Contacts and side-chain changes in a minibinder against the lipoprotein LolB

The surface of interest lies on LolB, an outer-membrane lipoprotein from Comamonadaceae that helps place other lipoproteins in the bacterial outer membrane. The binder, a helical minibinder of 73 residues, covered a patch made of neighbouring strands, the loops between them and the end of a helix. Every structure and every ranking described here was computed; no affinity was measured, so whether any of these designs binds is unknown.

Target sequence, LolB: MTPANARRPRAWLACASLCLLAACAQPPAPKASTDPAMGAWSGRLSLQVDDAAAQSFSAGFELNGRPEQGQLTVLNPLGNVMATIDWSPGKAVLVEGGQRRESDSLDALVQETTGSALPVAALFGWLRGEAVQATGWQADLSRIDEGRLVAQRLAPPPQATLRVVLSR
Binder sequence, starting design: QILFFILMNEEQFARFLRRMKRAVRRKRRERGEHDEAAEFEIQMIAFLMMAGFRRGDYRALRRAYRRLERLLQ

Structure prediction before any mutation:
């Protein structure tokens, strides 16, 4: 190879070397690979909390990520993003109406916001049809193949019912 | 108005919140302005108010309450 005529001008070789170095510096790293725990769902959810205020909530949603790190997006009936919750180990952040609220965990943030310790991490399993245990909750997975989930918190008070209907 | 909330226990606040939600819904229906988007906003504000009350964050409670009052007007 060395004797070939392609060894001509130093400027050409310098350009080729720069290109090769850039190419070596840019080869796409092998993706960390798809995490089998990663999930993405959209649809509608409703939450009814049997507290003295008789609170209920129904919204469009998008859930992405995995139990330890992900995002829940809450949409109004017009499809506009009204709230997001982003979480990672040791941190959860709610953004709504231009206000930001942090907590040390997703469970704490959800409890503070809804009055119920919704097991959002367990949703990743339940929406796959897996019988994930969540203390105080019972999940009815009988219609999950139809994209429907009902989960109830029976203890501790207040009792709550979560219903999910997946898009499509 | 902040003193008003400070003097309530949780049961009193929950009853107040339920009455406020009802009043806002009624007023908006009378105006022909109550739709799914308005109902969504009332529900979300109410969750934020209860959360602020429970944790003693009266600044956040006051902000959410003002949003709810604006729906009455």
């Amino acid at each position: 190879m060395t004797p070939a005529n392609a060894r001509r001008p130093r400027a050409w070789l310098a350009c080729a070397s720069l290109c090769l170095l850039a190419a070596c510096a840019q080869p796409p790293a092998p993706k960390a690979s798809t995490d089998p725990a990663m999930g993405a769902w959209s649809g509608r959810l409703s939450l009814q909390v049997d507290d003295a205020a008789a609170q209920s909530f129904s919204a469009g949603f998008e859930l992405n990520g995995r139990p330890e790190q992900g995002q829940l997006t809450v949409l109004n009936p017009l499809g506009n993003v009204m709230a997001t919750i982003d979480w990672s180990p040791g941190k959860a952040v709610l953004v709504e109406g231009g206000q930001r609220r942090e907590s040390d965990s997703l469970d704490a943030l959800v409890q503070e916001t809804t009055g119920s310790a919704l097991p959002v991490a367990a949703l990743f399993g339940w929406l796959r049809g897996e019988a994930v245990q969540a203390t105080g909750w019972q999940a009815d997975l009988s219609r999950i193949d139809e994209g429907r989930l009902v989960a109830q918190r029976l203890a501790p008070p207040p009792q709550a019912t979560l219903r999910v209907v997946l898009s499509r | 108005q902040i003193l008003f909330f400070i003097l309530m226990n949780e049961e009193q606040f929950a009853r107040f919140l339920r009455r406020m939600k009802r009043a806002v819904r009624r007023k908006r229906r009378e105006r022909g302005e109550h739709d799914e988007a308005a109902e969504f906003e009332i529900q979300m504000i109410a969750f934020l108010m209860m959360a602020g009350f429970r944790r003693g964050d009266y600044r956040a409670l006051r902000r959410a309450y003002r949003r709810l009052e604006r729906l009455l007007q």

The middle of the patch was greasy, with Phe57, Val74, Leu75, Pro77 and Met82 of the target. Around it lay polar and charged residues: Asp51, Gln55, Glu96, Gln99 and Arg101. In the starting model, helix 3 of the binder crossed the centre, with its Phe40, Met44 and Phe47 against the greasy residues. Helix 2 met the loop at Ala52 and Ala53. Helix 4 reached Glu96 and Gln99 through Arg67 and Arg63. Each mutant below was built from the best design so far and compared with it.

1. The first mutant combined Gln43Met, Ala46Ser and Arg55Tyr on helix 3 with Arg67Ala on helix 4. It came out far behind in the prediction, and the starting design was kept. Before the changes, Gln43 touched Ser56 and Phe57 of the target and hydrogen-bonded to the backbone of Ser58, Arg55 lay against Arg101, and Arg67 formed a salt bridge with Glu96. The mutant gave no dependable pose, so its new contacts cannot be described. Losing the charge opposite Glu96 may have contributed, but the four changes cannot be separated.

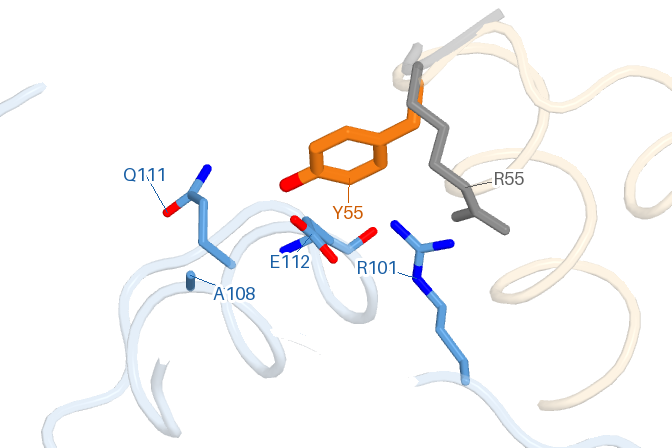
Close-up of Arg55Tyr, laid onto the earlier design's pose, with the old side chain in gray, the new one in orange and target residues Arg101, Ala108, Gln111 and Glu112 in blue. In every panel, a dashed line is a polar contact in that particular model; the text goes by what most predictions agree on, which may be fewer bonds.

2. Two changes on helix 3, Ala37Ser and Met44Gln, made up the next mutant. Predicted binding was greatly reduced, and neither change was carried forward. Met44 had rested on Phe57, Met82 and Glu96 of the target, while Ala37 only grazed Pro77. Again the model did not settle. Polar glutamine is probably a poorer partner than methionine for Phe57 and Met82, although the serine may also have played a part.

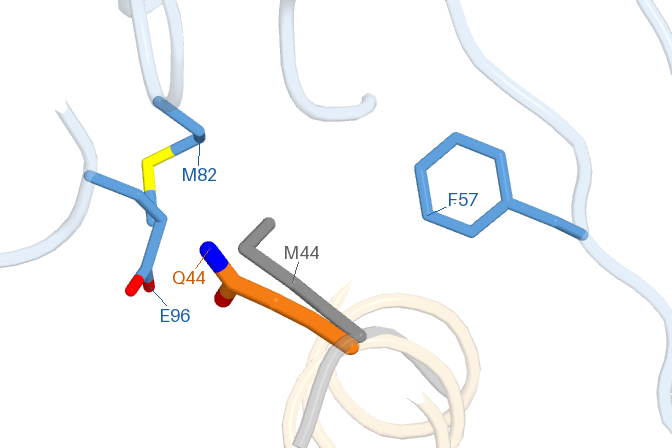
Close-up of Met44Gln, laid onto the earlier design's pose, with target residues Phe57, Met82 and Glu96.

3. This mutant carried Lys21Arg on helix 2 and Ala46Asp, Phe47Tyr and Arg54Gln on helix 3. It underperformed in silico by a wide margin, leaving the starting design in place. Phe47 had been the most connected residue, touching Leu47, Val49, Gln55, Ser56, Phe57 and Thr114 of the target, and its backbone hydrogen-bonded to Gln55. Lys21 had hydrogen-bonded to the backbone of Ala53, and Arg54 had paired with Asp51. No reliable placement replaced these contacts. One likely cost is the charge that Arg54Gln removed opposite Asp51.

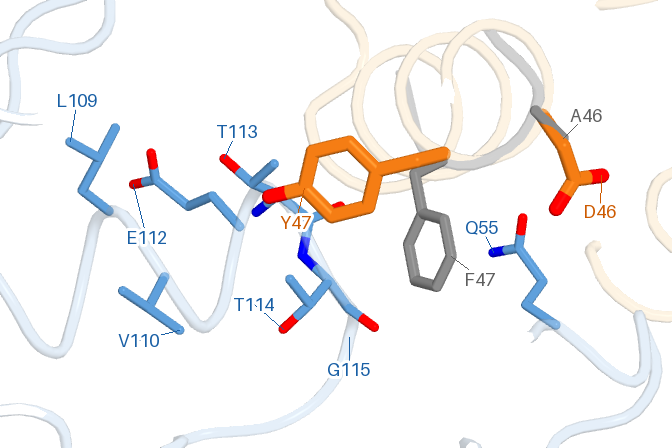
Close-up of Phe47Tyr and Ala46Asp, laid onto the earlier design's pose, with target residues Gln55, Leu109, Val110, Glu112, Thr113, Thr114 and Gly115.

4. Ala14Asp, Leu17Glu and Lys21Arg on helix 2 were joined by Arg67Lys on helix 4. The mutant fell far behind in the prediction and was set aside. Ala14 had sat against Ala52 and Ala53 of the target, with Leu17 lightly touching Ala53 and Gln55. The new pose was too uncertain to read. Acidic side chains probably suit the two target alanines less well than the small or greasy ones they replaced. Arg67Lys kept the positive charge near Glu96, but its own effect is hidden by the other changes.

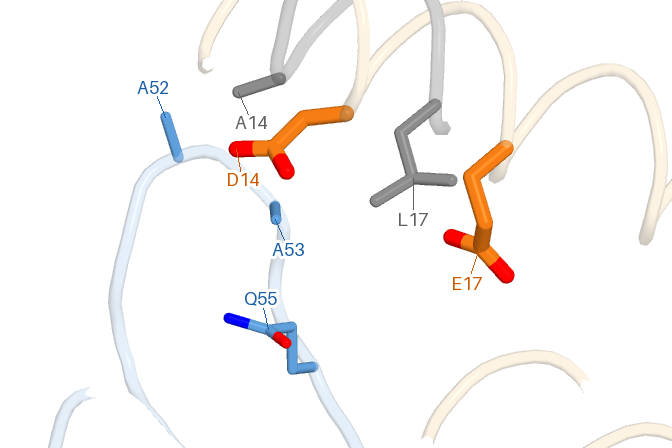
Close-up of Ala14Asp and Leu17Glu, with target residues Ala52, Ala53 and Gln55.

5. Arg18Gln on helix 2, Gln43Asn and Arg54Ile on helix 3, and Arg67His on helix 4 were tried together. Predicted binding was plainly reduced, so the starting design stood. Arg18 had hydrogen-bonded to the backbone of Ala52, and Arg54 and Arg67 had formed salt bridges with Asp51 and Glu96 of the target. The mutant's contacts could not be resolved with confidence. Isoleucine cannot pair with the charge of Asp51, which offers a partial explanation at most.

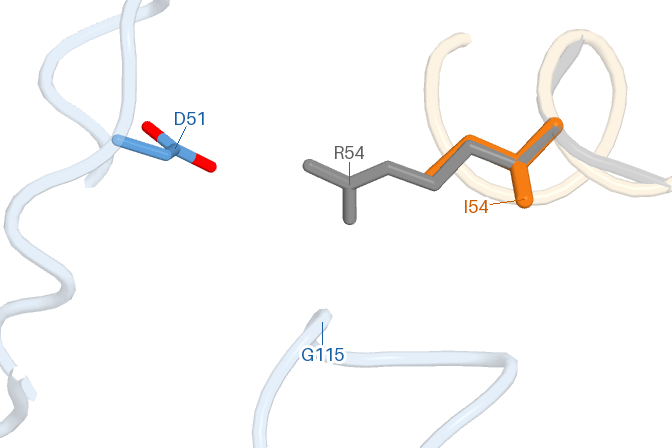
Close-up of Arg54Ile, laid onto the earlier design's pose, with target residues Asp51 and Gly115.

6. The next set was Glu11Val on helix 2, Ala46Gly and Leu48Tyr on helix 3, and Arg67Leu on helix 4. This mutant underperformed in silico by a large amount, and nothing was carried forward. Glu11 had no steady contact with the target, while Ala46 and Leu48 made only light ones, to Gln55 and Glu96. The clearest interaction at stake was the salt bridge from Arg67 to Glu96, which leucine cannot form. With no trustworthy pose, that remains an inference.

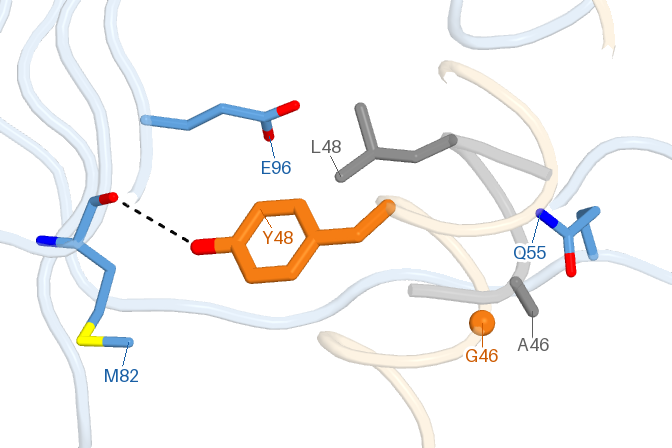
Close-up of Leu48Tyr and Ala46Gly, with target residues Gln55, Met82 and Glu96.

7. Both changes in this mutant, Arg63Tyr and Arg67Asn, fell on helix 4. It came out far behind in the prediction, and the starting design remained the best. Arg63 had packed against Gln99 of the target and hydrogen-bonded to it, next to the salt bridge between Arg67 and Glu96. Neither new side chain was placed with confidence. The pair removed two positive charges from this edge, and the one facing Glu96 was probably the more costly loss.

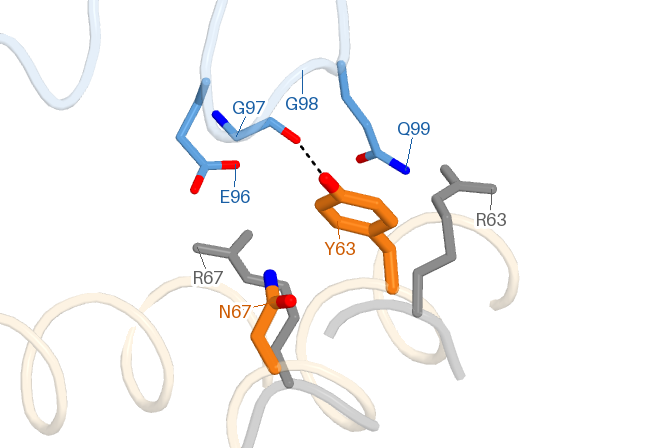
Close-up of Arg63Tyr and Arg67Asn, with target residues Glu96, Gly97, Gly98 and Gln99.

8. Ala37Val and Met44Phe were made together on helix 3. Predicted binding was improved, and the mutant became the best design so far. Val37 now packed on Pro77 and Leu78 of the target, where alanine had hardly reached Pro77. Phe44 kept Phe57, Met82 and Glu96 and added Ala83, and Leu48 gained contact with Glu96. Phe47 lost Val49 and its backbone hydrogen bond to Gln55. The larger nonpolar side chains probably suit this greasy area, though their shares of the gain cannot be divided.

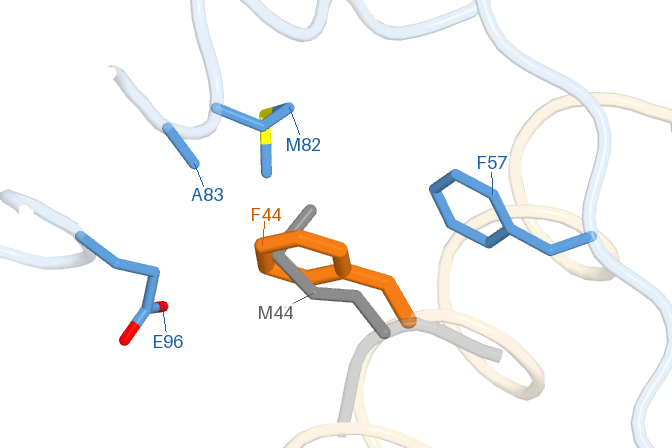
Close-up of Met44Phe, with target residues Phe57, Met82, Ala83 and Glu96.

9. Phe47Trp, Arg54Tyr and Arg55Ile on helix 3 were combined with Arg67Met on helix 4. The mutant underperformed in silico by a wide margin, and the design with Val37 and Phe44 was kept. In that design Phe47 touched Leu47, Gln55, Phe57 and Thr114 of the target, Arg54 hydrogen-bonded to the backbone of Thr114, and Arg67 still paired with Glu96. The altered complex had no dependable pose. Three positive charges disappeared at once, including the one opposite Glu96, which may explain part of the fall.

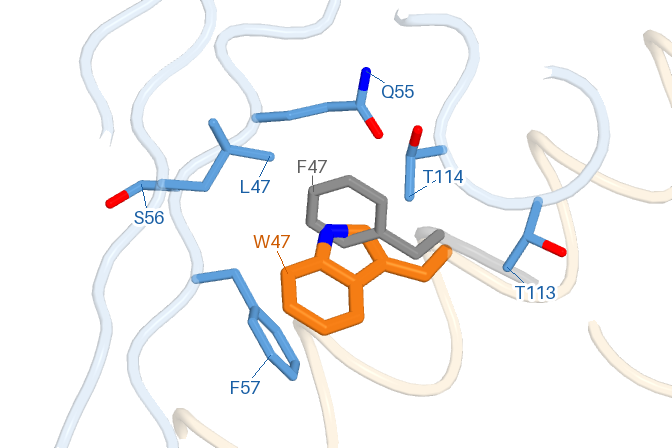
Close-up of Phe47Trp, laid onto the earlier design's pose, with target residues Leu47, Gln55, Ser56, Phe57, Thr113 and Thr114.

10. Phe40Tyr on helix 3 was paired with Arg63Phe on helix 4. Predicted binding was greatly reduced, and both changes were dropped. Phe40 had packed against Phe57, Ala59, Leu75, Asn76, Pro77 and Met82 of the target, and Arg63 had lain on Gln99. No pose was firm enough to show what replaced those contacts. Tyrosine brings a polar group into a mostly greasy setting, a plausible cost that cannot be separated from the change at position 63.

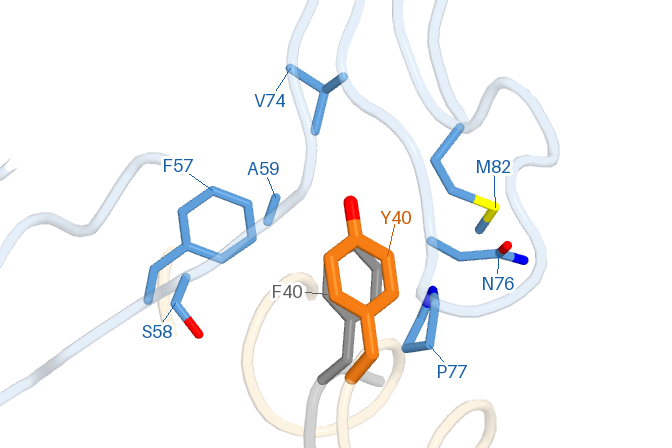
Close-up of Phe40Tyr, with target residues Phe57, Ser58, Ala59, Val74, Asn76, Pro77 and Met82.

11. Met50Asn, near the end of helix 3, came with Arg59Glu on helix 4. The mutant came out far ahead in the prediction and became the best design so far. Met50 had only brushed Ala53 and Gln55 of the target; Asn50 hydrogen-bonded to Asp51 and packed on Gln55. Leu17, Phe47 and Ala51 gained contacts with Gln55, Val49 and Thr114, while Lys21 lost its hydrogen bonds to the loop backbone. Residue 59 had no steady target contact before or after. A polar side chain probably suits the spot beside Asp51, but the part played by Arg59Glu is unknown.

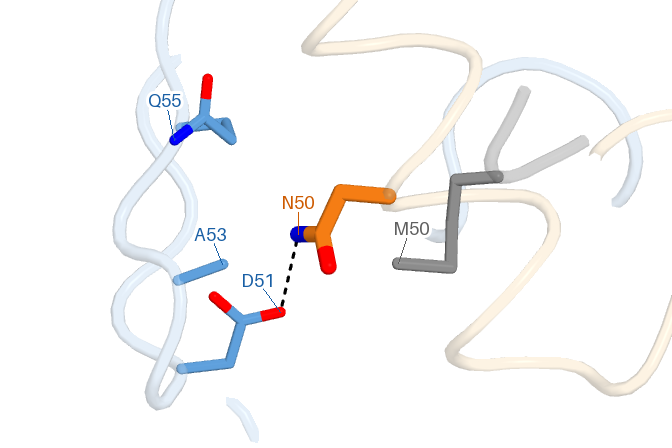
Close-up of Met50Asn, with target residues Asp51, Ala53 and Gln55.

12. Phe47Leu, Asn50His and Ala51Asp on helix 3 were made with Asp57Glu in the following loop. This mutant fell far behind in the prediction, so Phe47 and Asn50 stayed. Leu47 kept only Phe57 of the six target residues that Phe47 had touched. His50 exchanged the hydrogen bond to the target's Asp51 for one to Gln55, and Arg54 lost its salt bridge with that same aspartate. The binder's new Asp51 did pair with Arg101 of the target. Leucine is smaller than phenylalanine and not aromatic, which fits the lost contacts, but the whole fall cannot be assigned to it.

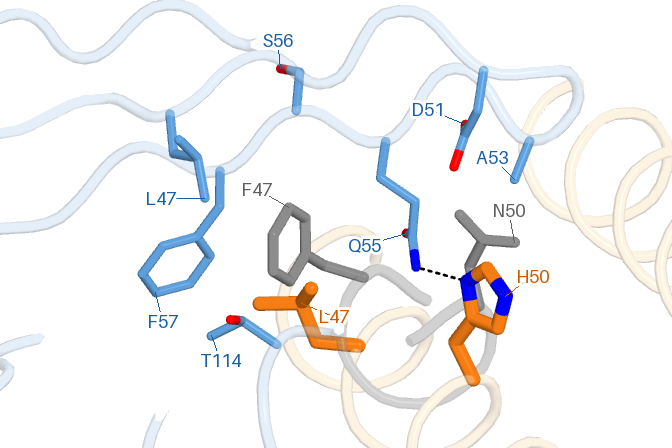
Close-up of Phe47Leu and Asn50His, with target residues Leu47, Asp51, Ala53, Gln55, Ser56, Phe57 and Thr114.

13. Four changes along helix 3 were tested at once: Val37Ala, Phe40Gln, Phe44Met and Ala51Ile. Predicted binding dropped by a large amount, and the best design so far was unchanged. There, Val37 packed on Leu78 of the target, Phe40 on Ala59, Asn76, Pro77 and Met82, Phe44 on Phe57 and Glu96, and Ala51 on Thr114. The mutant could not be placed reliably. Much of the greasy surface was trimmed or made polar, a likely handicap here, though no single change can be blamed.

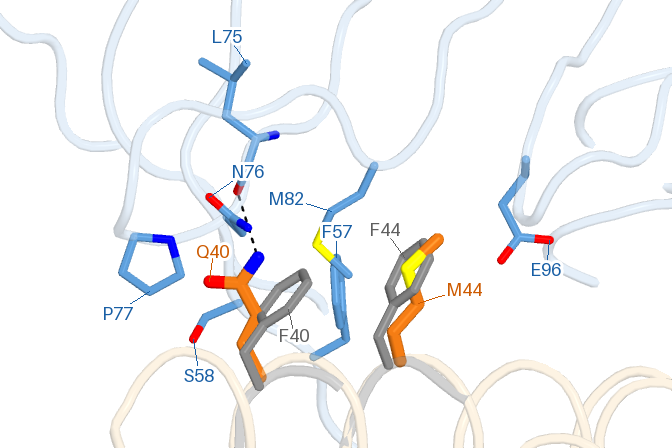
Close-up of Phe40Gln and Phe44Met, with target residues Phe57, Ser58, Leu75, Asn76, Pro77, Met82 and Glu96.

14. Phe47Trp was tried again, this time with Ala51Thr. The mutant underperformed in silico by a wide margin and was not kept. Yet Trp47 held Leu47, Val49, Gln55, Ser56 and Phe57 of the target, exchanging only Thr114 for Ala117, and Thr51 touched both Thr113 and Thr114. Elsewhere, Leu48 lost Glu96 and Arg63 lost Gln99. Both new side chains are larger than the old ones and may fit less easily, but the contacts do not account for so large a drop.

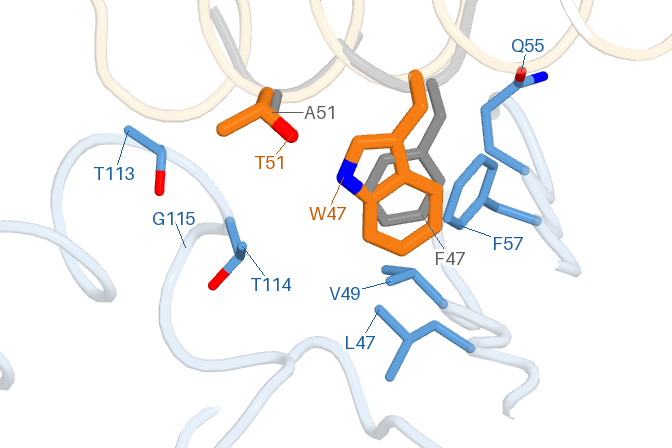
Close-up of Phe47Trp and Ala51Thr, with target residues Leu47, Val49, Gln55, Phe57, Thr113, Thr114 and Gly115.

15. Gln43Asn and Ala51Gly, both on helix 3, formed the next mutant. Predicted binding was essentially unchanged, and the best design so far was retained. Residue 43 lightly touched Ser56 and Phe57 of the target both before and after. Gly51 made only faint contact with Thr114 and Gly115, where Ala51 had packed on Thr114. Asparagine and glutamine share the same polar character, which may be why so little moved at position 43.

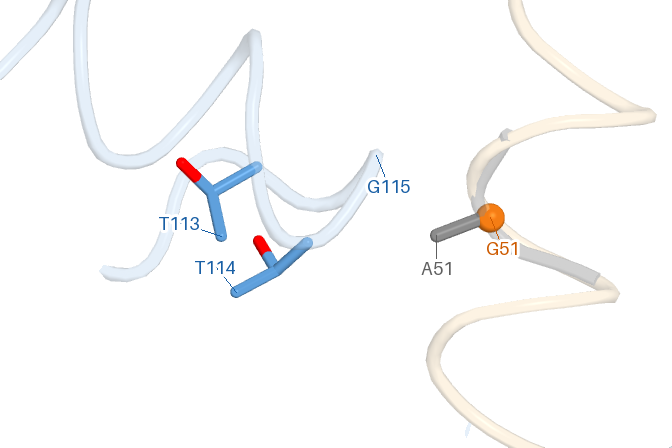
Close-up of Ala51Gly, with target residues Thr113, Thr114 and Gly115.

16. Phe44Trp and Phe47Tyr exchanged one aromatic side chain for another at two central positions. The mutant was level with the best design so far in the prediction, which therefore stayed. Trp44 added Val74 and Ala83 of the target and a hydrogen bond to Glu96. Tyr47 kept all six of phenylalanine's contacts and hydrogen-bonded to Ser116. Against this, Leu48 lost Glu96 and Arg63 lost Gln99. Keeping an aromatic ring at both positions probably preserved the core, with gains and losses roughly in balance.

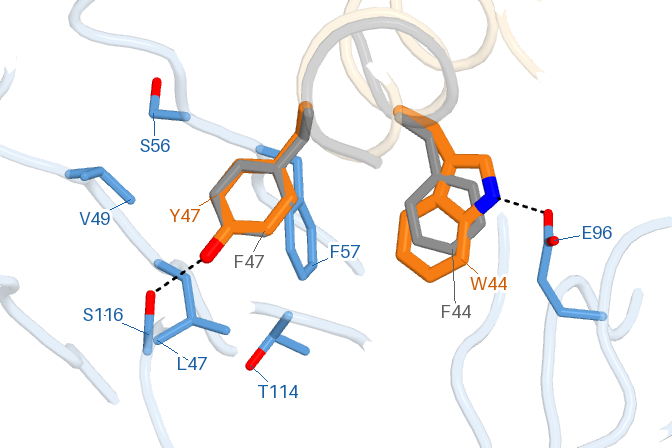
Close-up of Phe47Tyr and Phe44Trp, with target residues Leu47, Val49, Ser56, Phe57, Glu96, Thr114 and Ser116.

17. Glu10Pro on helix 2, Glu41Asp and Gln43Asn on helix 3, and Arg63His on helix 4 were made together. The mutant outperformed its predecessor in silico, and all four changes were carried forward. His63 kept the hydrogen bond to the backbone of Gly97, packed on Gly97 as well as Gln99, and gained a hydrogen bond to Gln99. Residues 10, 41 and 43 made slight contacts at most, and Asn50 gained Ala53. Histidine usually carries less positive charge than arginine, which may help near Arg101 of the target, but the gain belongs to the set.

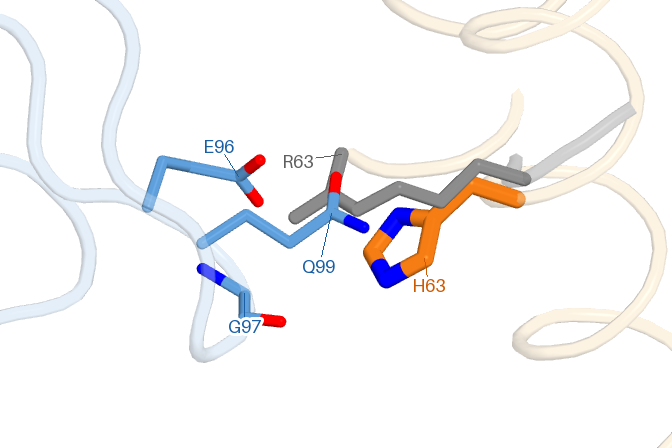
Close-up of Arg63His, with target residues Glu96, Gly97 and Gln99.

This last mutant was the best design overall, and its predicted binding was far better than that of the starting design. It carried Glu10Pro, Ala37Val, Glu41Asp, Gln43Asn, Met44Phe, Met50Asn, Arg59Glu and Arg63His.

Binder sequence, final design: QILFFILMNPEQFARFLRRMKRAVRRKRRERGEHDEVAEFDINFIAFLMNAGFRRGDYEALRHAYRRLERLLQ

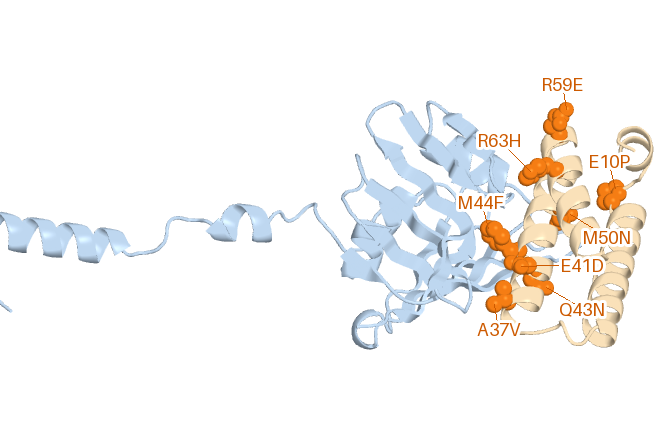
The whole final complex, with the target in pale blue, the binder in pale orange and the side chains that differ from the start shown as orange spheres.

What this target wants from a binder, as far as the predictions show, is a greasy, largely aromatic ridge with polar and charged residues around it. Along helix 3, they favor phenylalanine at position 40, against Ala59, Pro77 and Met82 of the target; tyrosine and glutamine there appeared only in mutants that fell far behind. Position 44 favors a large aromatic residue facing Phe57 and Glu96, with phenylalanine and tryptophan about equal. Position 47 favors phenylalanine, and tyrosine also held up when paired with Trp44; leucine and tryptophan appeared only in poor mutants. Valine at position 37 suits the greasy spot by Pro77 and Leu78.

Around this ridge, the predictions favor asparagine at position 50 beside Asp51 and Gln55, arginine at 54 for Asp51, and arginine at 67 for Glu96. Histidine at 63 serves Gly97 and Gln99. On helix 2, a small alanine at 14 and a greasy leucine at 17 fit the loop at Ala52, Ala53 and Gln55.

The choices to avoid are polar replacements in the greasy centre, loss of positive charge at 54 or 67, acidic residues at 14 and 17, and bulk at 51, where alanine or glycine fared best. These cautions are provisional: every mutant carried at least two changes, so no position was tested alone.